# Fitting a nanobody to ribosome-binding factor A

An arginine on one helix of ribosome-binding factor A from Nitrospirota marked the site in this design run, flanked by a glutamate and a neighboring strand. The binder was a nanobody, with three binding loops called CDR1, CDR2 and CDR3. The structures and binding effects described here came from prediction, not from measurement.

Target sequence, possibly a single domain: MHPFKRAQRVSGSLREDIAHVVLTKIKDPRLGFVTITDVSVAEDLKSARVFVSILKKENVEQSLKVLNSAAGFIRKEISKTLSMKVIPVLSFFEDKSMLYGSKIDKIFEKIHGDNHESTRESD

Starting nanobody: QVQLQESGGGLVQAGGSLRLSCAVSGSLFSLYALGWYRQAPGKQREFVASILPNGSTNYRDSVKGRFTISRDNAKNTVYLQMNSLKPEDTAVYYCNAIGLYYRSGEPPQEYWGQGTQVTVSS

Modelled complex:
């Protein structure tokens, strides 16, 4: 298999596994609301850059600290469900995309119960 | 394509209980933020309860202590246990799912069910 295509295939599979661990198993109250938007695995498969979107900007720096401090735990958890020979070392970075900012803000309000909006027509 | 189907609605006397279920299609259920909303005739749709992938819950103040949201990831189902029902709880109840797993440059995905009627008689 071509090394570049293998890294691409692994990146897709790994993103889902990392997202599952972060979203379902990290319960640290200092971690803000996050989502995993991209994973970039090096061609040698030894390291991966994990990009996250953090909903409230005041939480970004602390959330990244929590995630990077938990990188070993996250790596250990995904190793339990993967058949990969090598599990990459993970580093977490902010996804600075602003493409859907207002829609993401509305989702945050719905999830936290601060929702004063009507249904379909207010969106 | 994610589809949501509510069930468990009906007519109940005040003080009674109902359990709503919402079956959600697709393999990413465990990564959804799930919620219940309700809409009475002539009123705006309002938030009732939500549950995140990590199990954290939120409730509208008027239902706290009476309603319990839960999820079963093995069955791809979210539940709303409604106890001590009052006539003001009468509404169509809607299930909602929000995709928390998306790629950069894609919109967050939001899905709604068709609704189930809950009627509480005095």
């Amino acid at each position: 298999m071509h090394p570049f295509k293998r890294a691409q295939r692994v990146s897709g599979s790994l993103r889902e596994d990392i997202a599952h661990v972060v979203l379902t198993k990290i319960k640290d109250p200092r971690l803000g609301f996050v989502t995993i938007t991209d994973v970039s695995v090096a061609e040698d498969l030894k390291s991966a850059r994990v990009f996250v979107s953090i909903l409230k900007k005041e939480n970004v720096e602390q959330s990244l600290k929590v995630l990077n401090s938990a990188a070993g735990f996250i790596r250990k958890e995904i190793s339990k469900t993967l058949s990969m020979k090598v599990i990459p070392v993970l580093s977490f970075f902010e996804d600075k995309s602003m493409l859907y900012g207002s829609k993401i803000d509305k989702i945050f309000e719905k999830i936290h119960g601060d929702n004063h909006e009507s249904t379909r027509e207010s969106d | 394509q994610v589809q949501l189907q509510e069930s468990g609605g009906g007519l109940v006397q005040a003080g009674g209980s109902l359990r709503l279920s919402c079956a959600v299609s697709g393999s990413l259920f465990s990564l959804y933020a799930l919620g219940w909303y309700r809409q009475a005739p002539g009123k705006q749709r309002e938030f009732v309860a939500s549950i995140l992938p990590n199990g954290s819950t939120n409730y509208r103040d008027s239902v706290k202590g009476r309603f319990t949201i839960s999820r079963d990831n093995a069955k791809n189902t979210v539940y709303l246990q409604m106890n001590s029902l009052k006539p003001e709880d009468t509404a169509v109840y809607y299930c909602n799912a929000i995709g928390l797993y998306y790629r950069s440059g894609e919109p967050p995905q939001e899905y709604w069910g068709q609704g189930t009627q809950v009627t509480v008689s005095s």

Residues are numbered sequentially along each chain, without an antibody numbering scheme. All mutations were in the nanobody, and each variant was compared with the parent sequence, meaning the best design up to that point.

In the starting model, CDR3 lay against target Arg15, the strand carrying target Thr35 and Thr37, and the helix carrying target Ile107 and Ile111. CDR1 and CDR2 met around target Leu23.

## Ser30→His, Ser50→Asn and Asn58→Leu

This variant was strongly disfavored by the calculation. In the parent, CDR2's Ser50 hydrogen-bonded to the backbone of target Ile111, while Ser30 and Asn58 only grazed the target. The longer asparagine may have fitted poorly where serine made that bond, but the variant had no reliable bound model to inspect.

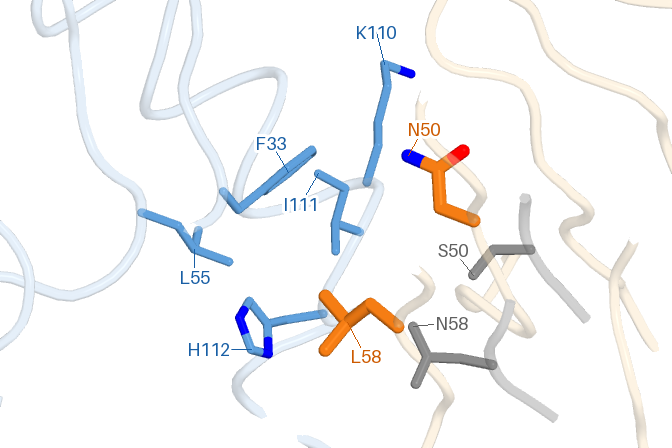
Asn58→Leu and Ser50→Asn near target Lys110, Ile111 and His112, with old side chains gray, new ones orange and target residues blue. The close-ups each come from a single predicted structure, whose polar contacts are dashed; the discussion ignores those that don't recur across predictions.

## Ile98→Thr, Tyr101→Ser and Tyr102→Glu

These CDR3 mutations were predicted to impair binding. Ile98 had rested on target Ile107 and Ile111, and Tyr102 on target Thr35. Tyr101 had hydrogen-bonded to target Arg15 and covered target Glu16 and Ala19. Smaller, more polar side chains probably gave up much of that packing, although the variant could not be placed with confidence.

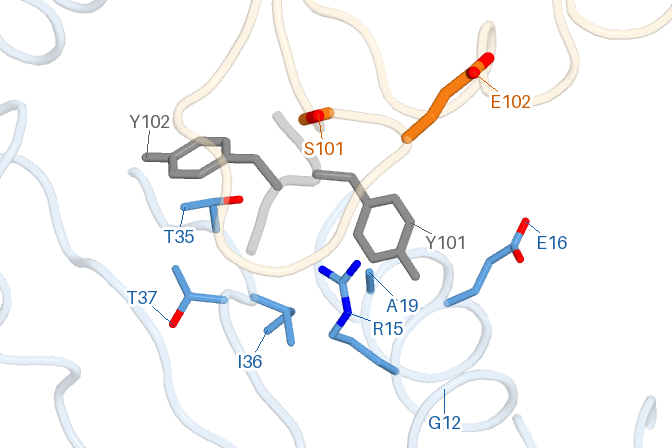
Tyr101→Ser and Tyr102→Glu, overlaid on the parent's pose near target Arg15, Glu16 and Thr35.

## Leu31→Phe, Tyr102→Ala and Pro108→Leu

The result was a predicted gain, and this variant became the parent sequence. In CDR1, Leu31 had touched target His20 and Leu23, whereas phenylalanine spread over target Glu16, Ala19 and His20. A flat ring plausibly suited this helix face.

In CDR3, Ala102 lost tyrosine's packing on target Thr35 but kept the backbone hydrogen bond to target Arg15. Leu108 still touched target Ile107, though positions 107 and 108 of the binder no longer packed against target Tyr100. No single mutation could be credited.

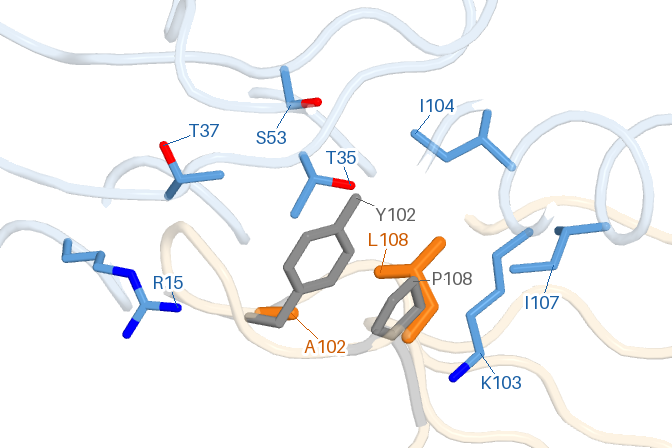
Tyr102→Ala and Pro108→Leu with target Arg15, Thr35 and Ile107.

## Leu100→Arg, Tyr101→Ile and Arg103→Ser

The calculation returned a far poorer predicted binder, with no dependable pose. Leu100 had sat against target Leu23 and Phe33, an oily surface ill suited to arginine's charge. Isoleucine could not supply Tyr101's side-chain hydrogen bond. Serine removed the like-charge pairing of Arg103 with target Arg15, but also the long side chain that had packed there.

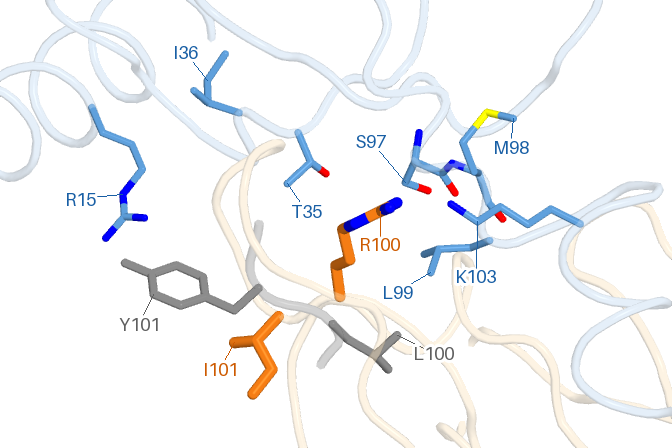
Leu100→Arg and Tyr101→Ile near target Arg15, Thr35 and Ile36.

## Leu28→Arg, Gly99→Leu and Ala102→Ser

This combination was predicted to be helpful and was carried forward. Leu28 in CDR1 had made no lasting contact, but arginine formed a salt bridge with target Glu16. Position 99 had no stable contact before or after, and Ser102 kept the backbone bond to target Arg15. The new charge pair was the likeliest explanation, though it was not tested alone.

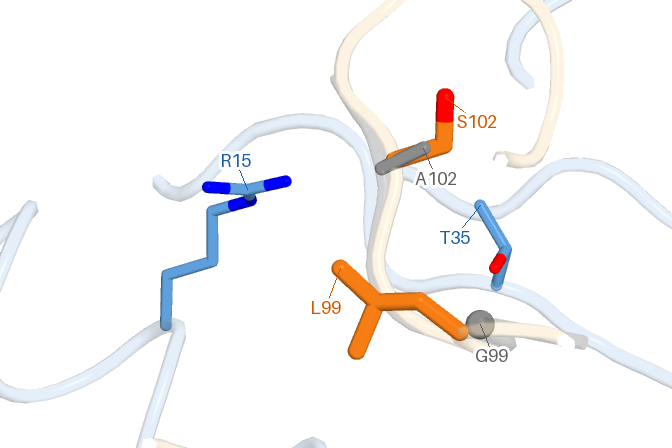
Ala102→Ser and Gly99→Leu with target Arg15 and Thr35.

## Ile98→Val, Ser102→Ala and Gln109→Lys

These mutations were predicted to improve binding, and all three entered the parent sequence. Val98 only brushed target Ile107 and Ile111, where isoleucine had packed. Position 102, alanine once more, lost its backbone bond and lightly touched target Arg15 and the nearby strand. Neither glutamine nor lysine at 109 engaged the target consistently. The contacts did not explain the gain.

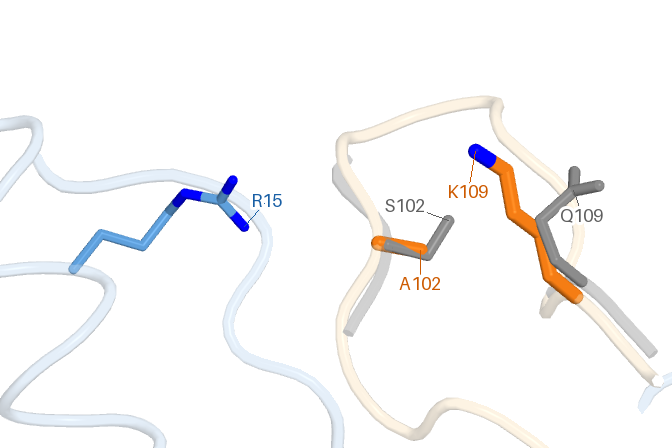
Ser102→Ala and Gln109→Lys with target Arg15.

## Phe31→Ile, Pro53→Gly and Leu100→Phe

A large predicted loss followed. In the parent, all three residues converged on target Leu23, one from each loop, and Phe31 also covered target Glu16, Ala19 and His20. Removing two rings and adding another elsewhere may have spoiled this cluster, with glycine also loosening CDR2. No trustworthy pose was available to check this.

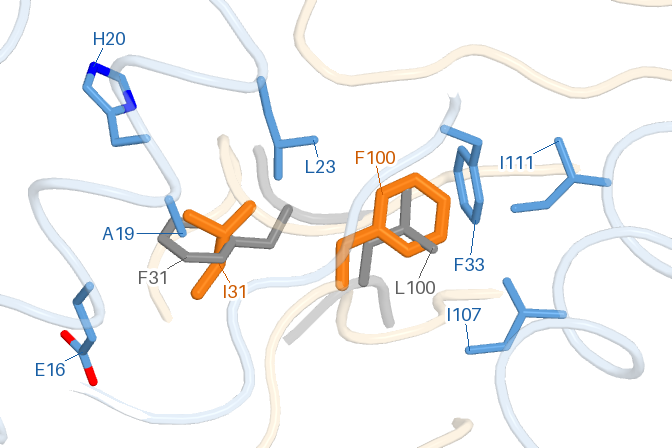
Leu100→Phe and Phe31→Ile near target His20, Leu23 and Phe33.

## Arg28→Ile, Leu52→Phe and Pro53→Leu

The variant was predicted to be very harmful to binding, and its placement was uncertain. Isoleucine could not keep Arg28's salt bridge to target Glu16. In CDR2, Leu52 had leaned on target Phe33 and Pro53 on target Leu23. Both replacements were hydrophobic but larger, so shape may have mattered as much as chemistry.

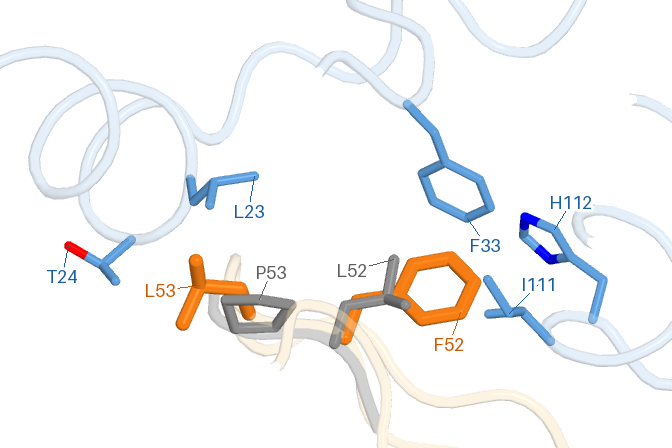
Pro53→Leu and Leu52→Phe, overlaid on the parent's pose near target Leu23 and Phe33.

## Phe31→Met, Ser50→Arg and Ser104→Thr

This set was heavily disfavored by the calculation and yielded no convincing complex. Methionine replaced the flat ring on the target helix with a flexible chain, and threonine added a methyl group where Ser104 bonded to target Asp95. Like asparagine earlier, arginine may have been too long for Ser50's place against target Ile111.

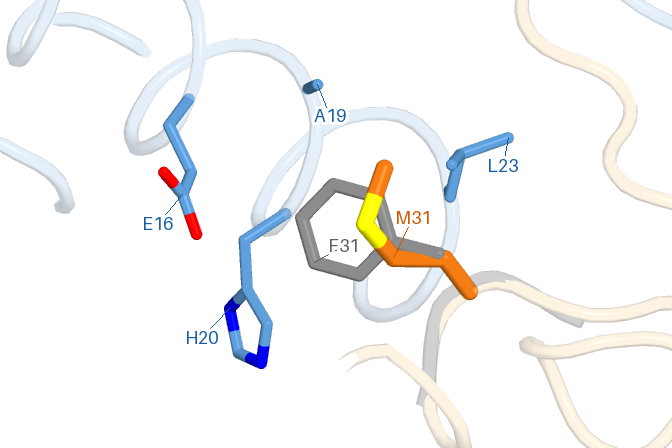
Phe31→Met, overlaid on the parent's pose beside target Glu16, Ala19, His20 and Leu23.

## Ala33→Val, Arg103→Lys and Ser104→Thr

The outcome was a large predicted loss, even though new contacts appeared. In CDR1, Ala33 had skimmed target Ile111, while valine packed on target Phe33. Thr104 kept the bond to target Asp95 and added hydrogen bonds with target Thr37.

However, Arg103 had packed on target Arg15 and formed a salt bridge with target Asp38, and lysine preserved neither interaction. Ser50 also lost its bond to target Ile111. These losses may have outweighed the additions. Arginine's flat, charged tip can stack on another arginine while pairing with an acid, which lysine does poorly.

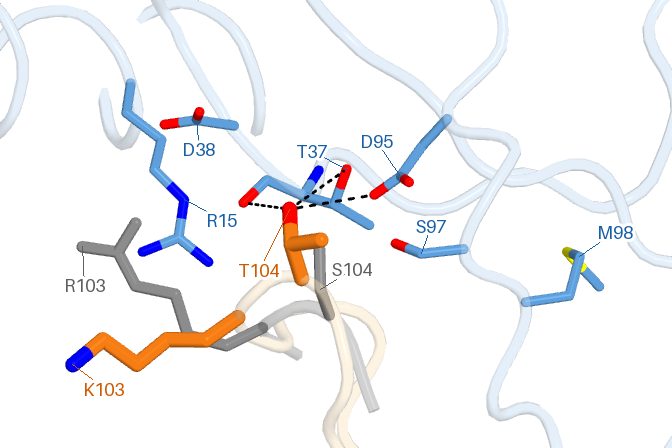
Ser104→Thr and Arg103→Lys with target Arg15, Thr37, Asp38 and Asp95.

## Val98→Pro, Tyr101→Lys and Ser104→His

Together these were predicted to impair binding severely, and no reliable pose emerged. Lysine put a positive charge where Tyr101 had bonded to the positive target Arg15. Histidine was much bulkier than the serine facing target Asp95, and proline at the lightly engaged position 98 may have distorted the base of CDR3.

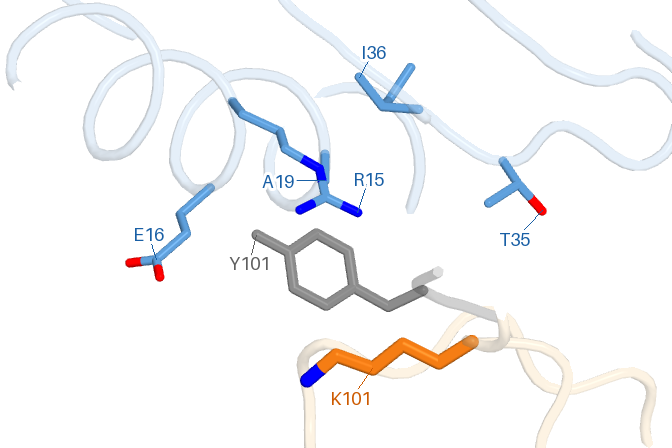
Tyr101→Lys near target Arg15, Glu16 and Ala19.

## Asn54→Tyr, Tyr101→His and Ala102→Ile

This was a much poorer predicted binder, without a well-defined complex. Asn54 in CDR2 had bonded to the backbones of target Leu23 and Ile26 and packed on target Thr24, an arrangement tyrosine might not fit. His101 offered less reach toward target Arg15 than tyrosine, and Ile102 added branching beside the target strand.

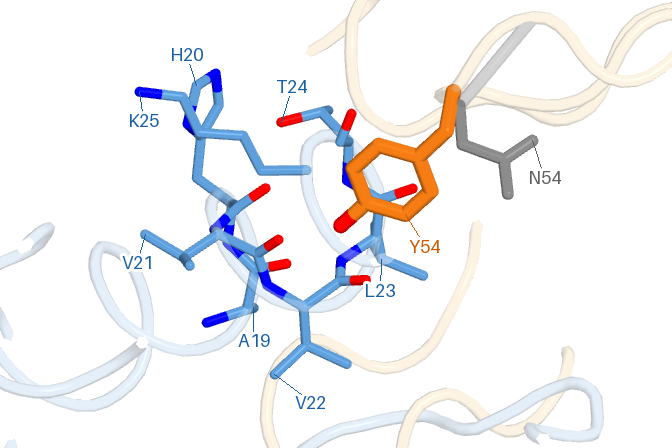
Asn54→Tyr, overlaid on the parent's pose near target Leu23 and Thr24.

## Phe31→Trp, Asn54→Thr and Ala102→Arg

The calculation strongly disfavored this variant. Trp31 kept phenylalanine's packing and added a hydrogen bond to target His20. Arg102 packed on target Thr37 and bonded to target Ser53, going beyond alanine's light touch.

Thr54, though, lost both of asparagine's hydrogen bonds. Elsewhere, Tyr101 stopped packing on target Glu16, and Arg103 lost its packing on target Arg15 and its salt bridge to target Asp38. The new contacts seemed to come at the expense of more valuable ones.

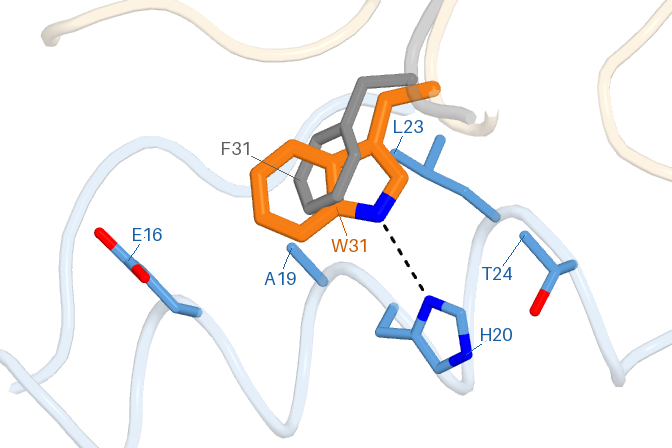
Phe31→Trp against target Glu16, Ala19, His20 and Leu23.

## Arg28→Met, Phe31→Ser and Pro53→Met

The predicted loss was large, and the binding mode was unresolved. Met28 had no charge to offer target Glu16, Ser31 was too small to cover the helix as phenylalanine had, and Met53 replaced the rigid ring against target Leu23. All three could have weakened the hold on the same helix.

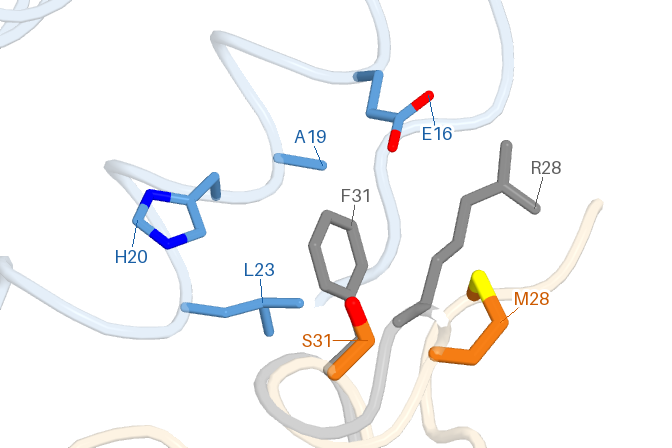
Phe31→Ser and Arg28→Met, overlaid on the parent's pose near target Glu16, His20 and Leu23.

## Ala33→Arg, Tyr101→His and Gly105→Asp

These mutations were predicted to be highly harmful. Ala33 had lain just against target Ile111, and Gly105 beside target Ser97 and Met98, so both spots may have lacked room for a charged side chain. Histidine again replaced the tyrosine on target Arg15. Without a credible pose, these causes could not be separated.

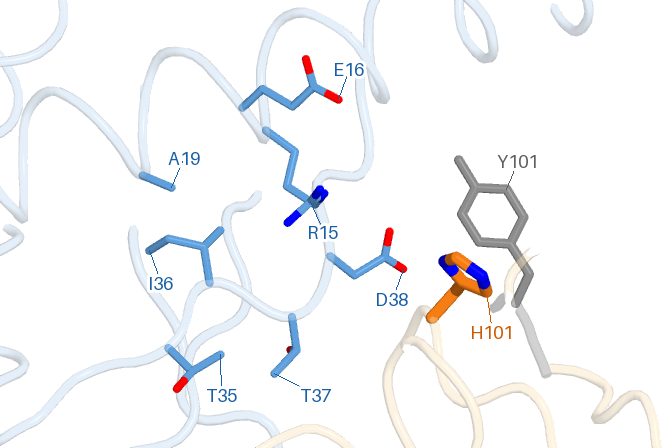
Tyr101→His near target Arg15, Glu16 and Ala19.

## The resulting design

The best design was the variant made by Ile98→Val, Ser102→Ala and Gln109→Lys. Relative to the start, it carried Leu28→Arg, Leu31→Phe, Ile98→Val, Gly99→Leu, Tyr102→Ala, Pro108→Leu and Gln109→Lys. It was a far better predicted binder, with a moderately confident interface in which Leu108 now packed on target Leu55.

Final nanobody: QVQLQESGGGLVQAGGSLRLSCAVSGSRFSFYALGWYRQAPGKQREFVASILPNGSTNYRDSVKGRFTISRDNAKNTVYLQMNSLKPEDTAVYYCNAVLLYARSGEPLKEYWGQGTQVTVSS

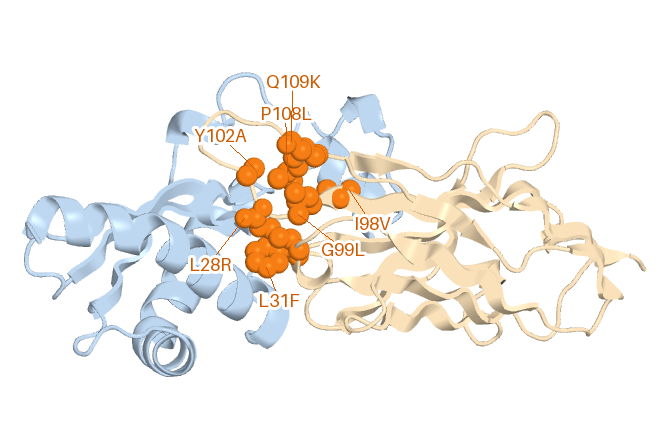
The whole final complex, with the target pale blue, the binder pale orange and side chains that differ from the start as orange spheres.

## What this target wants

Because mutations always came in groups, preferences at single positions remain inferences. The predictions favored broad coverage of the helix from target Arg15 to Thr24. That meant Tyr101 bonding to target Arg15, Phe31 lying along the helix, Arg28 pairing with target Glu16, and Pro53 and Leu100 closing around target Leu23, with Leu52 on target Phe33 nearby.

They also favored compact polar side chains at the other anchors: Ser50 on the backbone of target Ile111, Asn54 on the backbones of target Leu23 and Ile26, and Ser104 on target Asp95. Arg103 linked target Arg15 and Asp38 despite the nearby like charge, and position 102 fared best with alanine or serine.

The predictions argued against replacing Tyr101 or Pro53, enlarging binder positions 33, 50, 100 or 104, and trading established hydrogen bonds and salt bridges for extra contacts elsewhere.